# Designing a minibinder against TsaE

The target is the tRNA threonylcarbamoyladenosine biosynthesis protein TsaE from Capnocytophaga.

Target sequence: MQYTLSQIDSIAETLVREELPHSHKVLLFQGAMGAGKTTLIKALCEQLGVGDRVSSPTFSLVNEYQSPSGTIYHFDLYRIEQQQEALDFGIEEYWDSGAWCFVEWAERIPSLLPASYTEVLITALDEHTRRLTIVQHNE

Starting binder: SEEEAIRIFIRSVSGYMKLINYFLKNGEPKEAIEAFIKILEEFKEAKIEAIKYLKEKGDEKMYSIALAMYRLFLRRLEELKRKAAQ

In silico complex, binder last:
């Protein structure tokens, strides 16, 4: 599907209604830096009913939010230099928690990914337009 | 070091969560689950002091990671308690 950045709330609402019910709980957001991964994740959190914008991504690898449907975790792994760093903070335990796990820069931890996950590919078509491709990875 | 202290904290909490997962997925007797819950309650109380220590002496990143893992453990313990009550 295709959207402009000004349509972010509309596309997030569509994803929550149409795609998330059929997705794995662990979602990997793929795209180049500046593709809009974090912006989309924040919009998804809002559509899922997160009331507070408590995300503090400056130095935190994992942010926790509460929603009516349960806990949401947002991982930004951009600054991970070694997979051992993610293993050291127990990232694998989050996969089994039953919570939504929205992961940016999952390519930093290829050996630590769960067996099943949903991939959300964001491709910049131009400065303002994005294409979204969703792929299910089933074990 | 404080980095090693946080690693040890995460490893011990993670180890108990793996056992919680085992009990949640397998049909263990109610009595075994209840005995394990007693162990987990003692562990929970013992880790409160570790969290307080990291809040006061650890850096903000390390404290945030430890707190997130401890909160995850608390949720998983509550799931196990609910299973035992059924």

All structures and binding changes here are computed predictions, unconfirmed by measurement.

## Ser64Asn + Arg71His

Problem: How do these replacements in binder helix 3 affect the starting design?

Solution: The variant is far less likely to bind, by the model, which cannot place it reliably. Ser64 only grazes target Ser60, whereas Arg71 forms a salt bridge with target Glu64. Histidine, shorter and mostly neutral, is probably a poor substitute. The starting binder remains the working design.

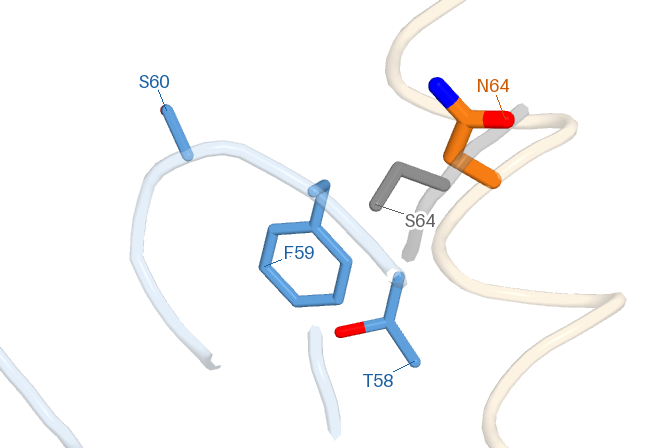
Ser64Asn near target Thr58, Phe59 and Ser60, with the old side chain gray, the new one orange and target residues blue. These views use one predicted model apiece and draw its polar contacts as dashes; the description keeps to bonds found in a majority of the models.

## Lys18Arg + Arg71Gly

Problem: What happens with arginine in helix 1 and glycine in helix 3?

Solution: The model finds binding far less likely and offers no dependable pose. Arginine keeps the charge with which Lys18 pairs with target Glu93. Glycine is the stronger suspect, since it cannot bridge to target Glu64 and tends to destabilize helices. Neither replacement is kept.

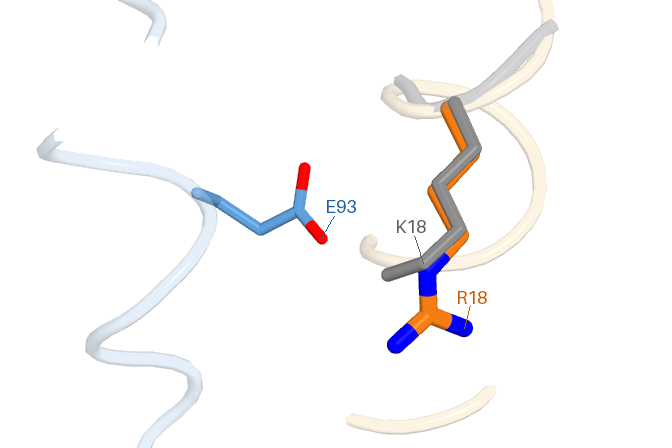
Lys18Arg near target Glu93, with the variant laid onto the earlier design's pose.

## Ile10Phe + Ile33Met + Lys61Tyr

Problem: How does one replacement in each helix fare?

Solution: By the model, this variant is far more likely to bind, and it becomes the working design. Phe10 and Tyr61 inherit contacts with target Phe89 and Leu61, respectively, while Met33 makes no lasting contact. Binder Met62 now reaches Phe89, Ile65 reaches Leu61, and Arg11 pairs with target Asp88. The rings plausibly cover this hydrophobic patch better, though no replacement is tested alone.

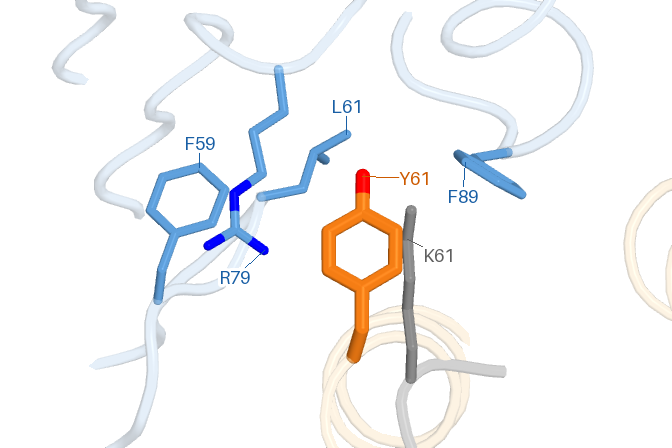
Lys61Tyr among target Phe59, Leu61, Arg79 and Phe89.

## Lys18Leu + Leu72Phe + Arg75Lys

Problem: What follows from these replacements in helices 1 and 3?

Solution: Binding becomes far less likely, by the model, with no trustworthy pose, so all are dropped. Leu18 cannot form a salt bridge with target Glu93. Phenylalanine may crowd Leu72's place against target Glu93 and Tyr94. Lysine may not reproduce Arg75's combined salt bridge to target Glu64 and hydrogen bond to Tyr73.

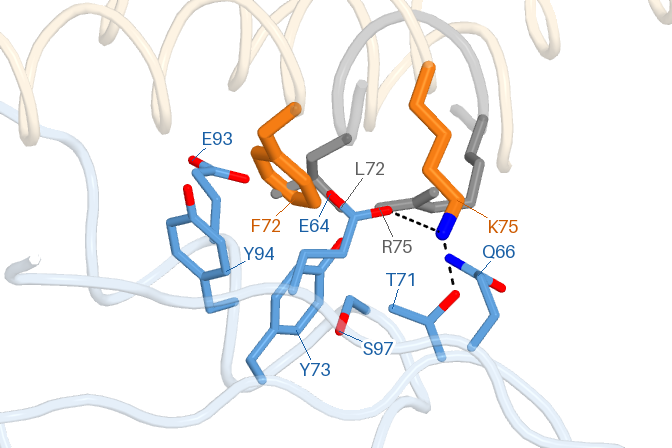
Leu72Phe + Arg75Lys near target Glu64, Thr71, Tyr73, Glu93 and Tyr94.

## Phe10Tyr + Glu60Arg + Leu72Arg

Problem: What do a hydroxyl in helix 1 and two arginines in helix 3 do?

Solution: They leave the binder far less likely to bind, by the model, and are discarded. No reliable pose emerges. Glu60 has no steady partner, but Phe10 rests on target Phe89 and Leu72 on Glu93 and Tyr94. Burying polar groups at those positions may be costly.

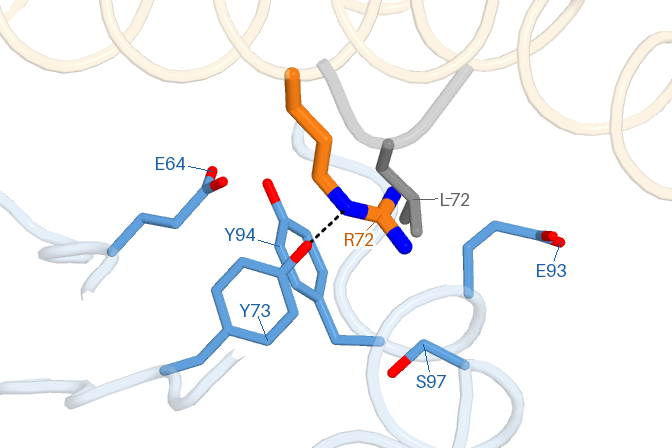
Leu72Arg near target Glu64, Tyr73, Glu93 and Tyr94.

## Arg11Glu + Lys18Arg + Met69Ala

Problem: How does the binder respond to these changes in helices 1 and 3?

Solution: The model rates it far less likely to bind, and the working design stands. Glu11 loses the salt bridge to target Asp88, and Arg18 loses hold of Glu93. Ala69 meets target Phe89 instead of Gly90 and Tyr94. The binder shifts, pulling Phe10 off Phe89 and moving Tyr61 from target Leu61 to Glu85 and Arg79. Charge repulsion and lost bulk may both contribute.

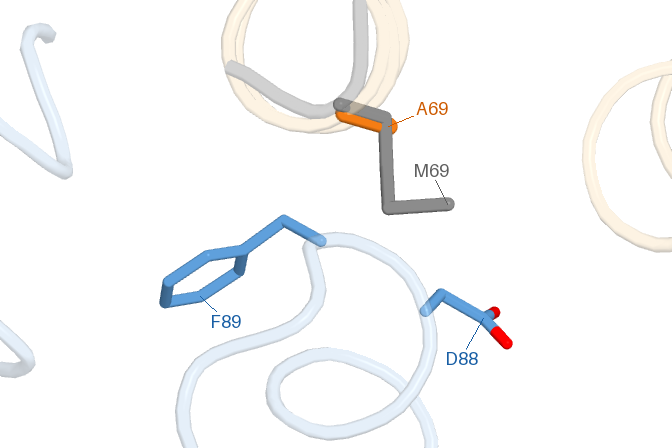
Met69Ala near target Asp88 and Phe89, with the old binder laid onto the new pose.

## Met17Leu + Ala46Asp

Problem: What comes of leucine in helix 1 and aspartate in helix 2?

Solution: This variant is more likely to bind, by the model, and both replacements carry forward. Leu17 lies against target Glu93 as methionine does, and Asp46 has no steady partner. Binder Lys25 gains a salt bridge to target Asp96 and Arg76 meets Ser97, while the Arg11 salt bridge and Ser14's hydrogen bond to Glu93 disappear. This exchange does not clearly explain the gain.

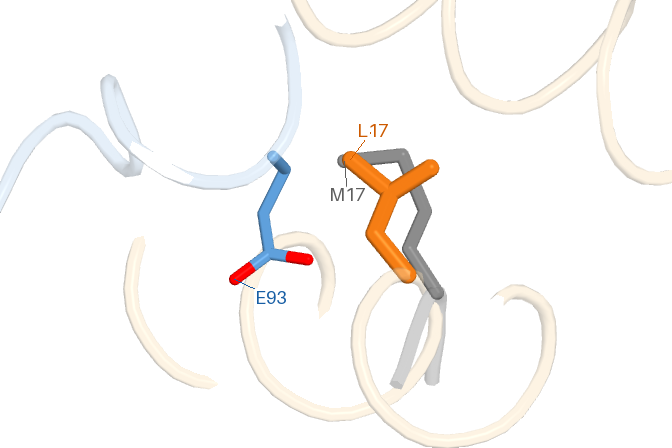
Met17Leu beside target Glu93.

## Ile65Phe + Ala68Ile + Arg75Met

Problem: How does a more hydrophobic helix 3 fare?

Solution: It is less likely to bind, by the model, and is set aside. Phe65 adds target Val62 to its contacts, and Ile68 extends from Val62 to Glu64, Tyr73 and Tyr94. However, Met75 cannot make arginine's hydrogen bonds to target Thr71 and Tyr73, and binder Met69 loses its backbone hydrogen bond with Tyr94. These losses may outweigh the extra packing.

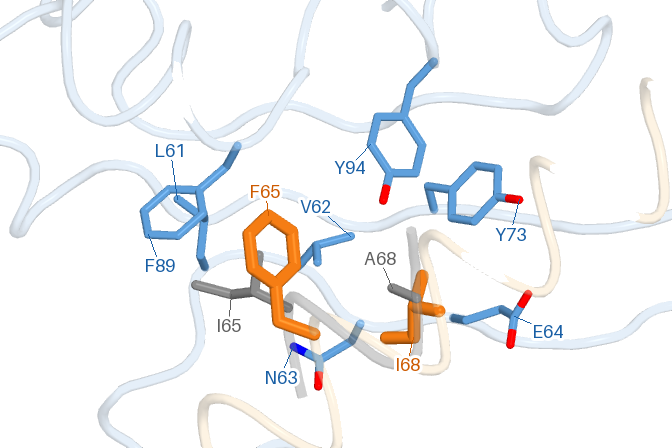
Ile65Phe + Ala68Ile among target Leu61, Val62, Glu64, Tyr73, Phe89 and Tyr94.

## Phe10Ile + Ile65Val

Problem: What if side chains in helices 1 and 3 shrink?

Solution: The model makes binding far less likely, so neither is kept. Both still touch target Phe89, but Val65 no longer reaches Leu61, and Met69's backbone hydrogen bond with target Tyr94 is lost. The smaller residues probably fill the hydrophobic patch less completely.

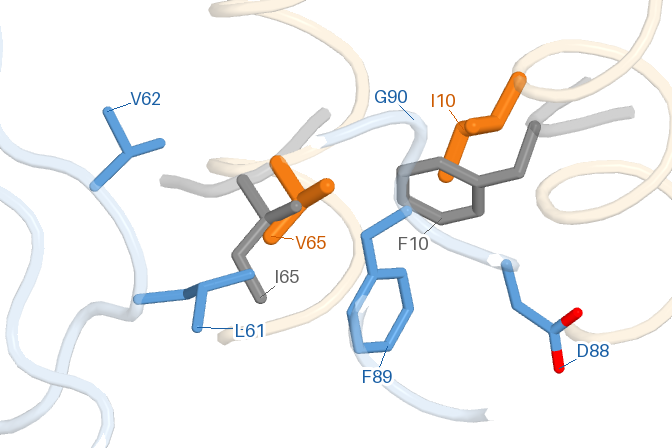
Phe10Ile + Ile65Val near target Leu61, Val62 and Phe89.

## Glu60Arg + Met69Lys

Problem: What does added positive charge on helix 3 do?

Solution: By the model, the variant is far less likely to bind and has no credible pose. Glu60 lacks a steady contact, while Met69 sits against target Gly90 and Tyr94, where a buried charge seems unfavorable. Glu60Arg recurs from an earlier loss, so it may contribute too. Both are dropped.

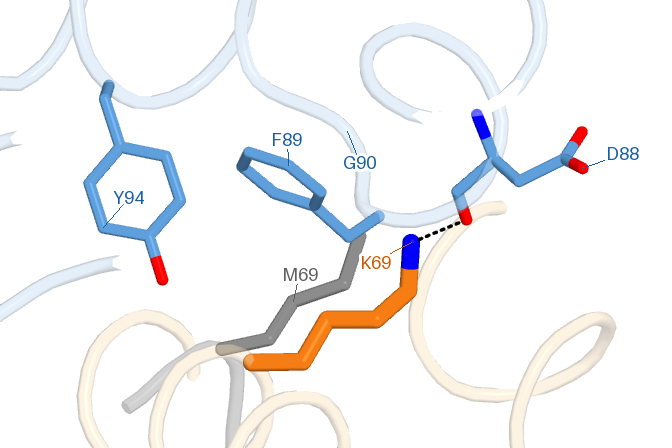
Met69Lys near target Phe89, Gly90 and Tyr94.

## Tyr61Phe + Arg71Gly

Problem: How does helix 3 fare without a hydroxyl and an arginine side chain?

Solution: Binding is far less likely, by the model, and the working design stays. Placement becomes uncertain. Phenylalanine retains the ring that Tyr61 lays against target Phe59, Ser60, Leu61 and Arg79. Arg71 only brushes target Glu64 in the working design, so contacts explain little, though glycine may weaken the helix.

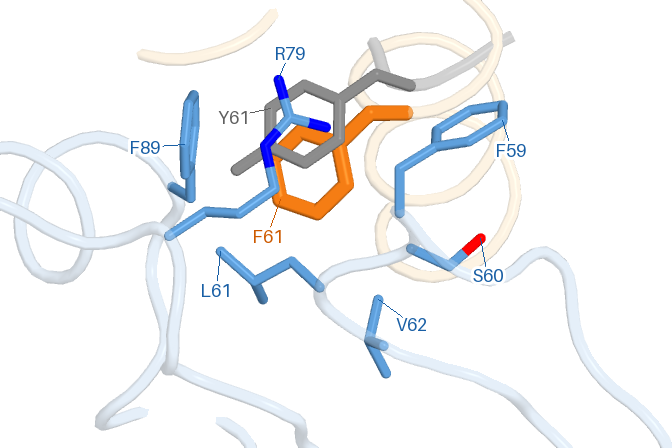
Tyr61Phe near target Phe59, Ser60, Leu61 and Arg79, with the variant laid onto the earlier design's pose.

## Asn21Ser + Ser64Ala + Ala68Leu

Problem: What results from trimming two polar residues and enlarging position 68 in helix 3?

Solution: The result is less likely to bind, by the model, and is not adopted. Ser21 lacks Asn21's hydrogen bond to target Glu93, although Ser14 regains one. Ala64 gives up faint contacts, and Leu68 adds target Glu64 to Val62. Binder Met62 leaves Phe89, and Met69 loses its backbone hydrogen bond with Tyr94. These scattered losses may outweigh the gains.

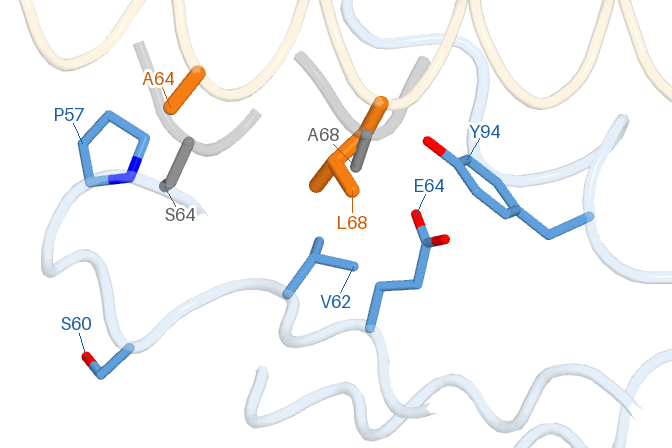
Ser64Ala + Ala68Leu near target Ser60, Val62, Glu64 and Tyr94.

## Asn21Met + Ala68Tyr

Problem: What do larger residues do at these positions in helices 1 and 3?

Solution: The model judges binding far less likely and cannot settle on a pose. Methionine lacks Asn21's hydrogen-bond donor for target Glu93, and tyrosine may overfill Ala68's space beside target Val62. Both are discarded.

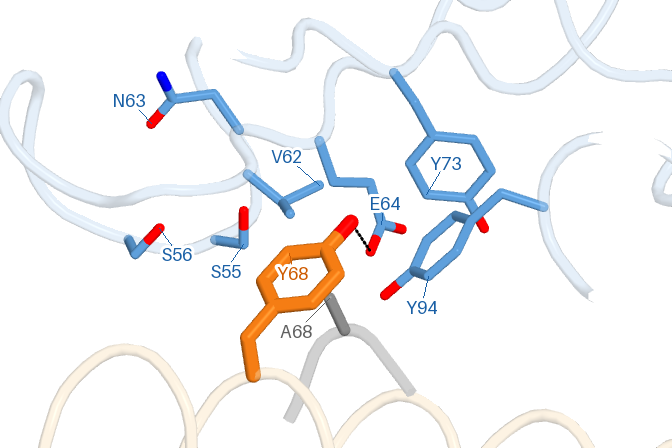
Ala68Tyr near target Val62, Asn63, Glu64, Tyr73 and Tyr94.

## Ile65Arg + Arg76Lys + Glu79Arg

Problem: How does helix 3 take these basic residues?

Solution: The variant is far less likely to bind, by the model, and lacks a dependable pose. Arg65 would put charge where isoleucine meets hydrophobic target Leu61 and Phe89, the likeliest problem. The other replacements disturb the edge, where binder Arg76 hydrogen-bonds to target Asp96's backbone and Glu79 skims Ser97. None is kept.

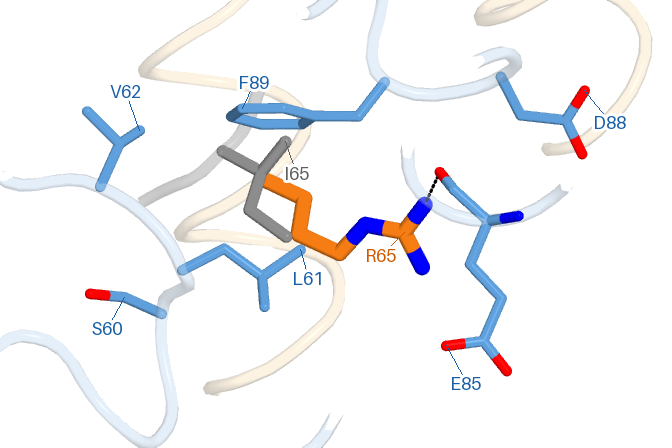
Ile65Arg near target Leu61, Val62 and Phe89.

## Lys18Arg + Tyr61Val

Problem: What happens with arginine in helix 1 and valine in helix 3?

Solution: By the model, binding is far less likely, leaving the working design unchanged. Arg18 preserves the salt bridge to target Glu93. Val61, however, loses tyrosine's contacts with target Phe59, Ser60, Leu61 and Arg79, suggesting that this position needs more reach.

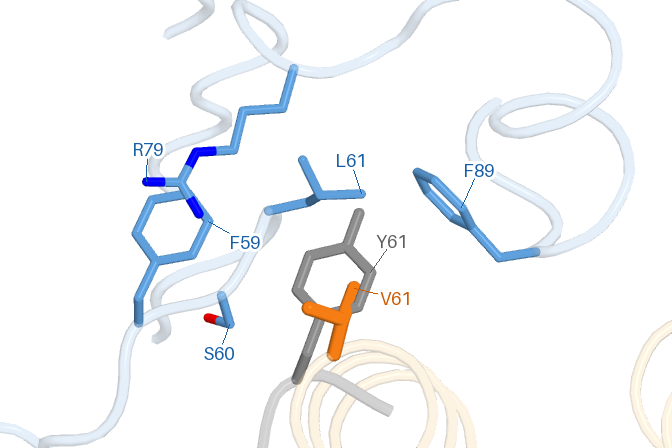
Tyr61Val near target Phe59, Ser60, Leu61 and Arg79.

## Phe10Val + Arg71Asn + Leu72Val

Problem: What is the effect of shortening these side chains in helices 1 and 3?

Solution: The model finds the variant far less likely to bind, with no convincing placement, and it is dropped. The valines probably leave gaps where Phe10 meets target Phe89 and Leu72 meets Glu93 and Tyr94. Asn71 also removes the positive charge near target Glu64.

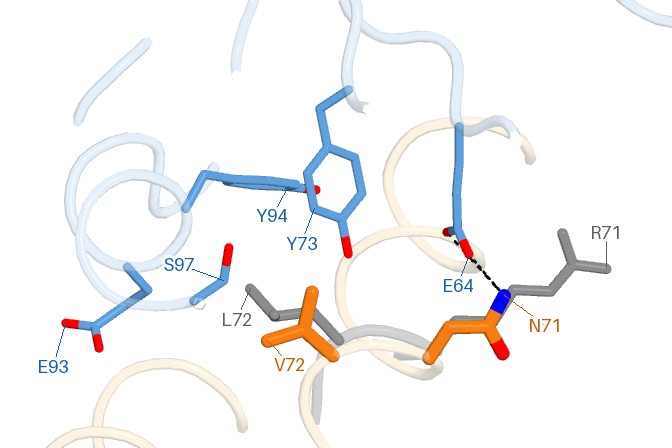
Arg71Asn + Leu72Val near target Glu64, Tyr73, Glu93 and Tyr94.

## Ser14Ala + Lys18Arg + Asn21Arg

Problem: How do these replacements along helix 1 fare?

Solution: Together they make binding more likely, by the model, and enter the working design. Arg21 turns asparagine's hydrogen bond with target Glu93 into a salt bridge and leans on Asp96, plausibly suiting this acidic surface. Arg18 gives up lysine's salt bridge and, like Ala14, touches the target only lightly. Its presence in earlier losses evidently does not rule it out.

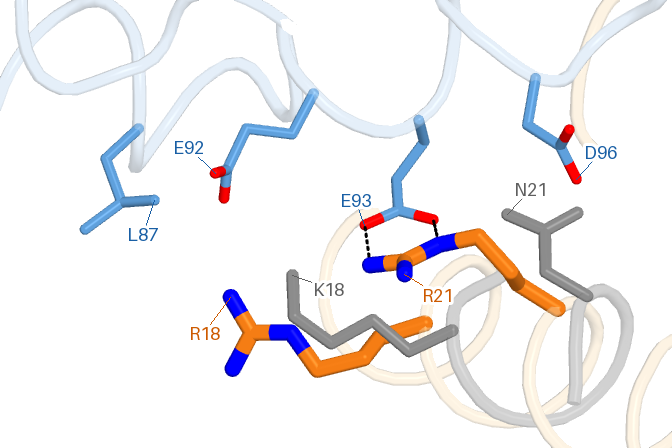
Lys18Arg + Asn21Arg near target Leu87, Glu92, Glu93 and Asp96.

## Ala68Ile + Arg76Glu

Problem: What do isoleucine and glutamate do in helix 3?

Solution: The variant is more likely to bind, by the model, and becomes the working design. Ile68 reaches beyond target Val62 to Asn63, Glu64, Tyr73 and Tyr94, and binder Arg18 gains a salt bridge to Glu92. These gains apparently outweigh losing Arg76's salt bridge to target Asp96 and some Tyr61 and Met69 packing. Ile68's earlier loss may therefore reflect the replacements accompanying it.

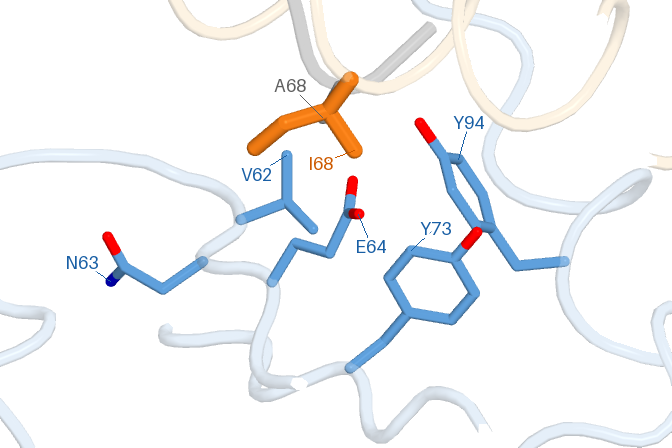
Ala68Ile among target Val62, Asn63, Glu64, Tyr73 and Tyr94.

## Phe10Gln + Arg21Ala + Arg75Gln

Problem: What follows from these replacements in helices 1 and 3?

Solution: Binding is far less likely, by the model, and no reliable pose remains. Gln10 puts a polar group by target Phe89, Ala21 cannot bridge to Glu93, and Gln75 lacks the charge to pair with Glu64. Any of these could matter, and none is kept.

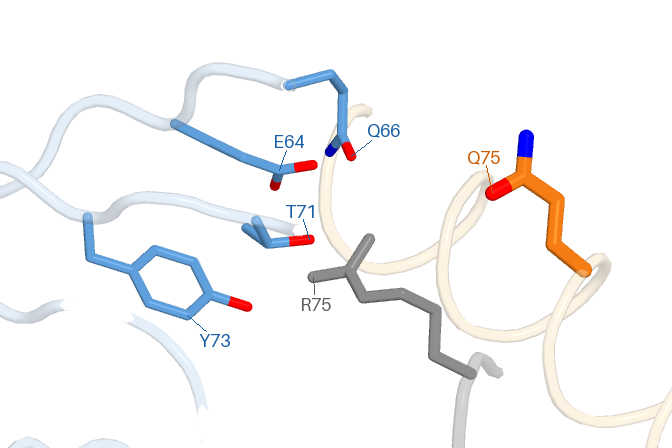
Arg75Gln near target Glu64, Thr71 and Tyr73, with the variant laid onto the earlier design's pose.

## The resulting design

The best design carries Ile10Phe + Ser14Ala + Met17Leu + Lys18Arg + Asn21Arg + Ile33Met + Ala46Asp + Lys61Tyr + Ala68Ile + Arg76Glu. By the model, it is far more likely to bind than the start, and its interface is confidently predicted.

Final sequence: SEEEAIRIFFRSVAGYLRLIRYFLKNGEPKEAMEAFIKILEEFKEDKIEAIKYLKEKGDEYMYSIALIMYRLFLRELEELKRKAAQ

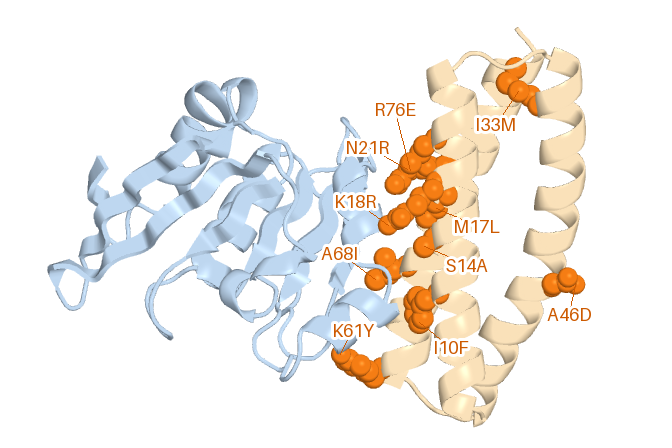
The final complex, with the target pale blue, the binder pale orange and side chains that differ from the start as orange spheres.

## What TsaE wants from a binder

Since replacements always come in groups, these preferences are inferences. The predictions favor a hydrophobic center on helices 1 and 3. Binder Phe10, Met62 and Ile65 cover target Phe89, and Tyr61 lies against the loop at target Ser60. Binder Ile68 fits among target Val62, Tyr73 and Tyr94, with Met69 and Leu72 also covering Tyr94. Binder Ala14 and Leu17 rest against target Glu93.

Around that center, the predictions favor arginines facing acidic residues: binder Arg18 and Arg21 toward target Glu92, Glu93 and Asp96, and binder Arg71 and Arg75 toward target Glu64, with Arg75 also hydrogen-bonding to Tyr73.

They disfavor variants that shrink binder positions 10, 61, 65, 69 or 72, put charge at 65, 69 or 72, add polarity at 10, place aromatic rings at 65, 68 or 72, or replace Arg71 or Arg75.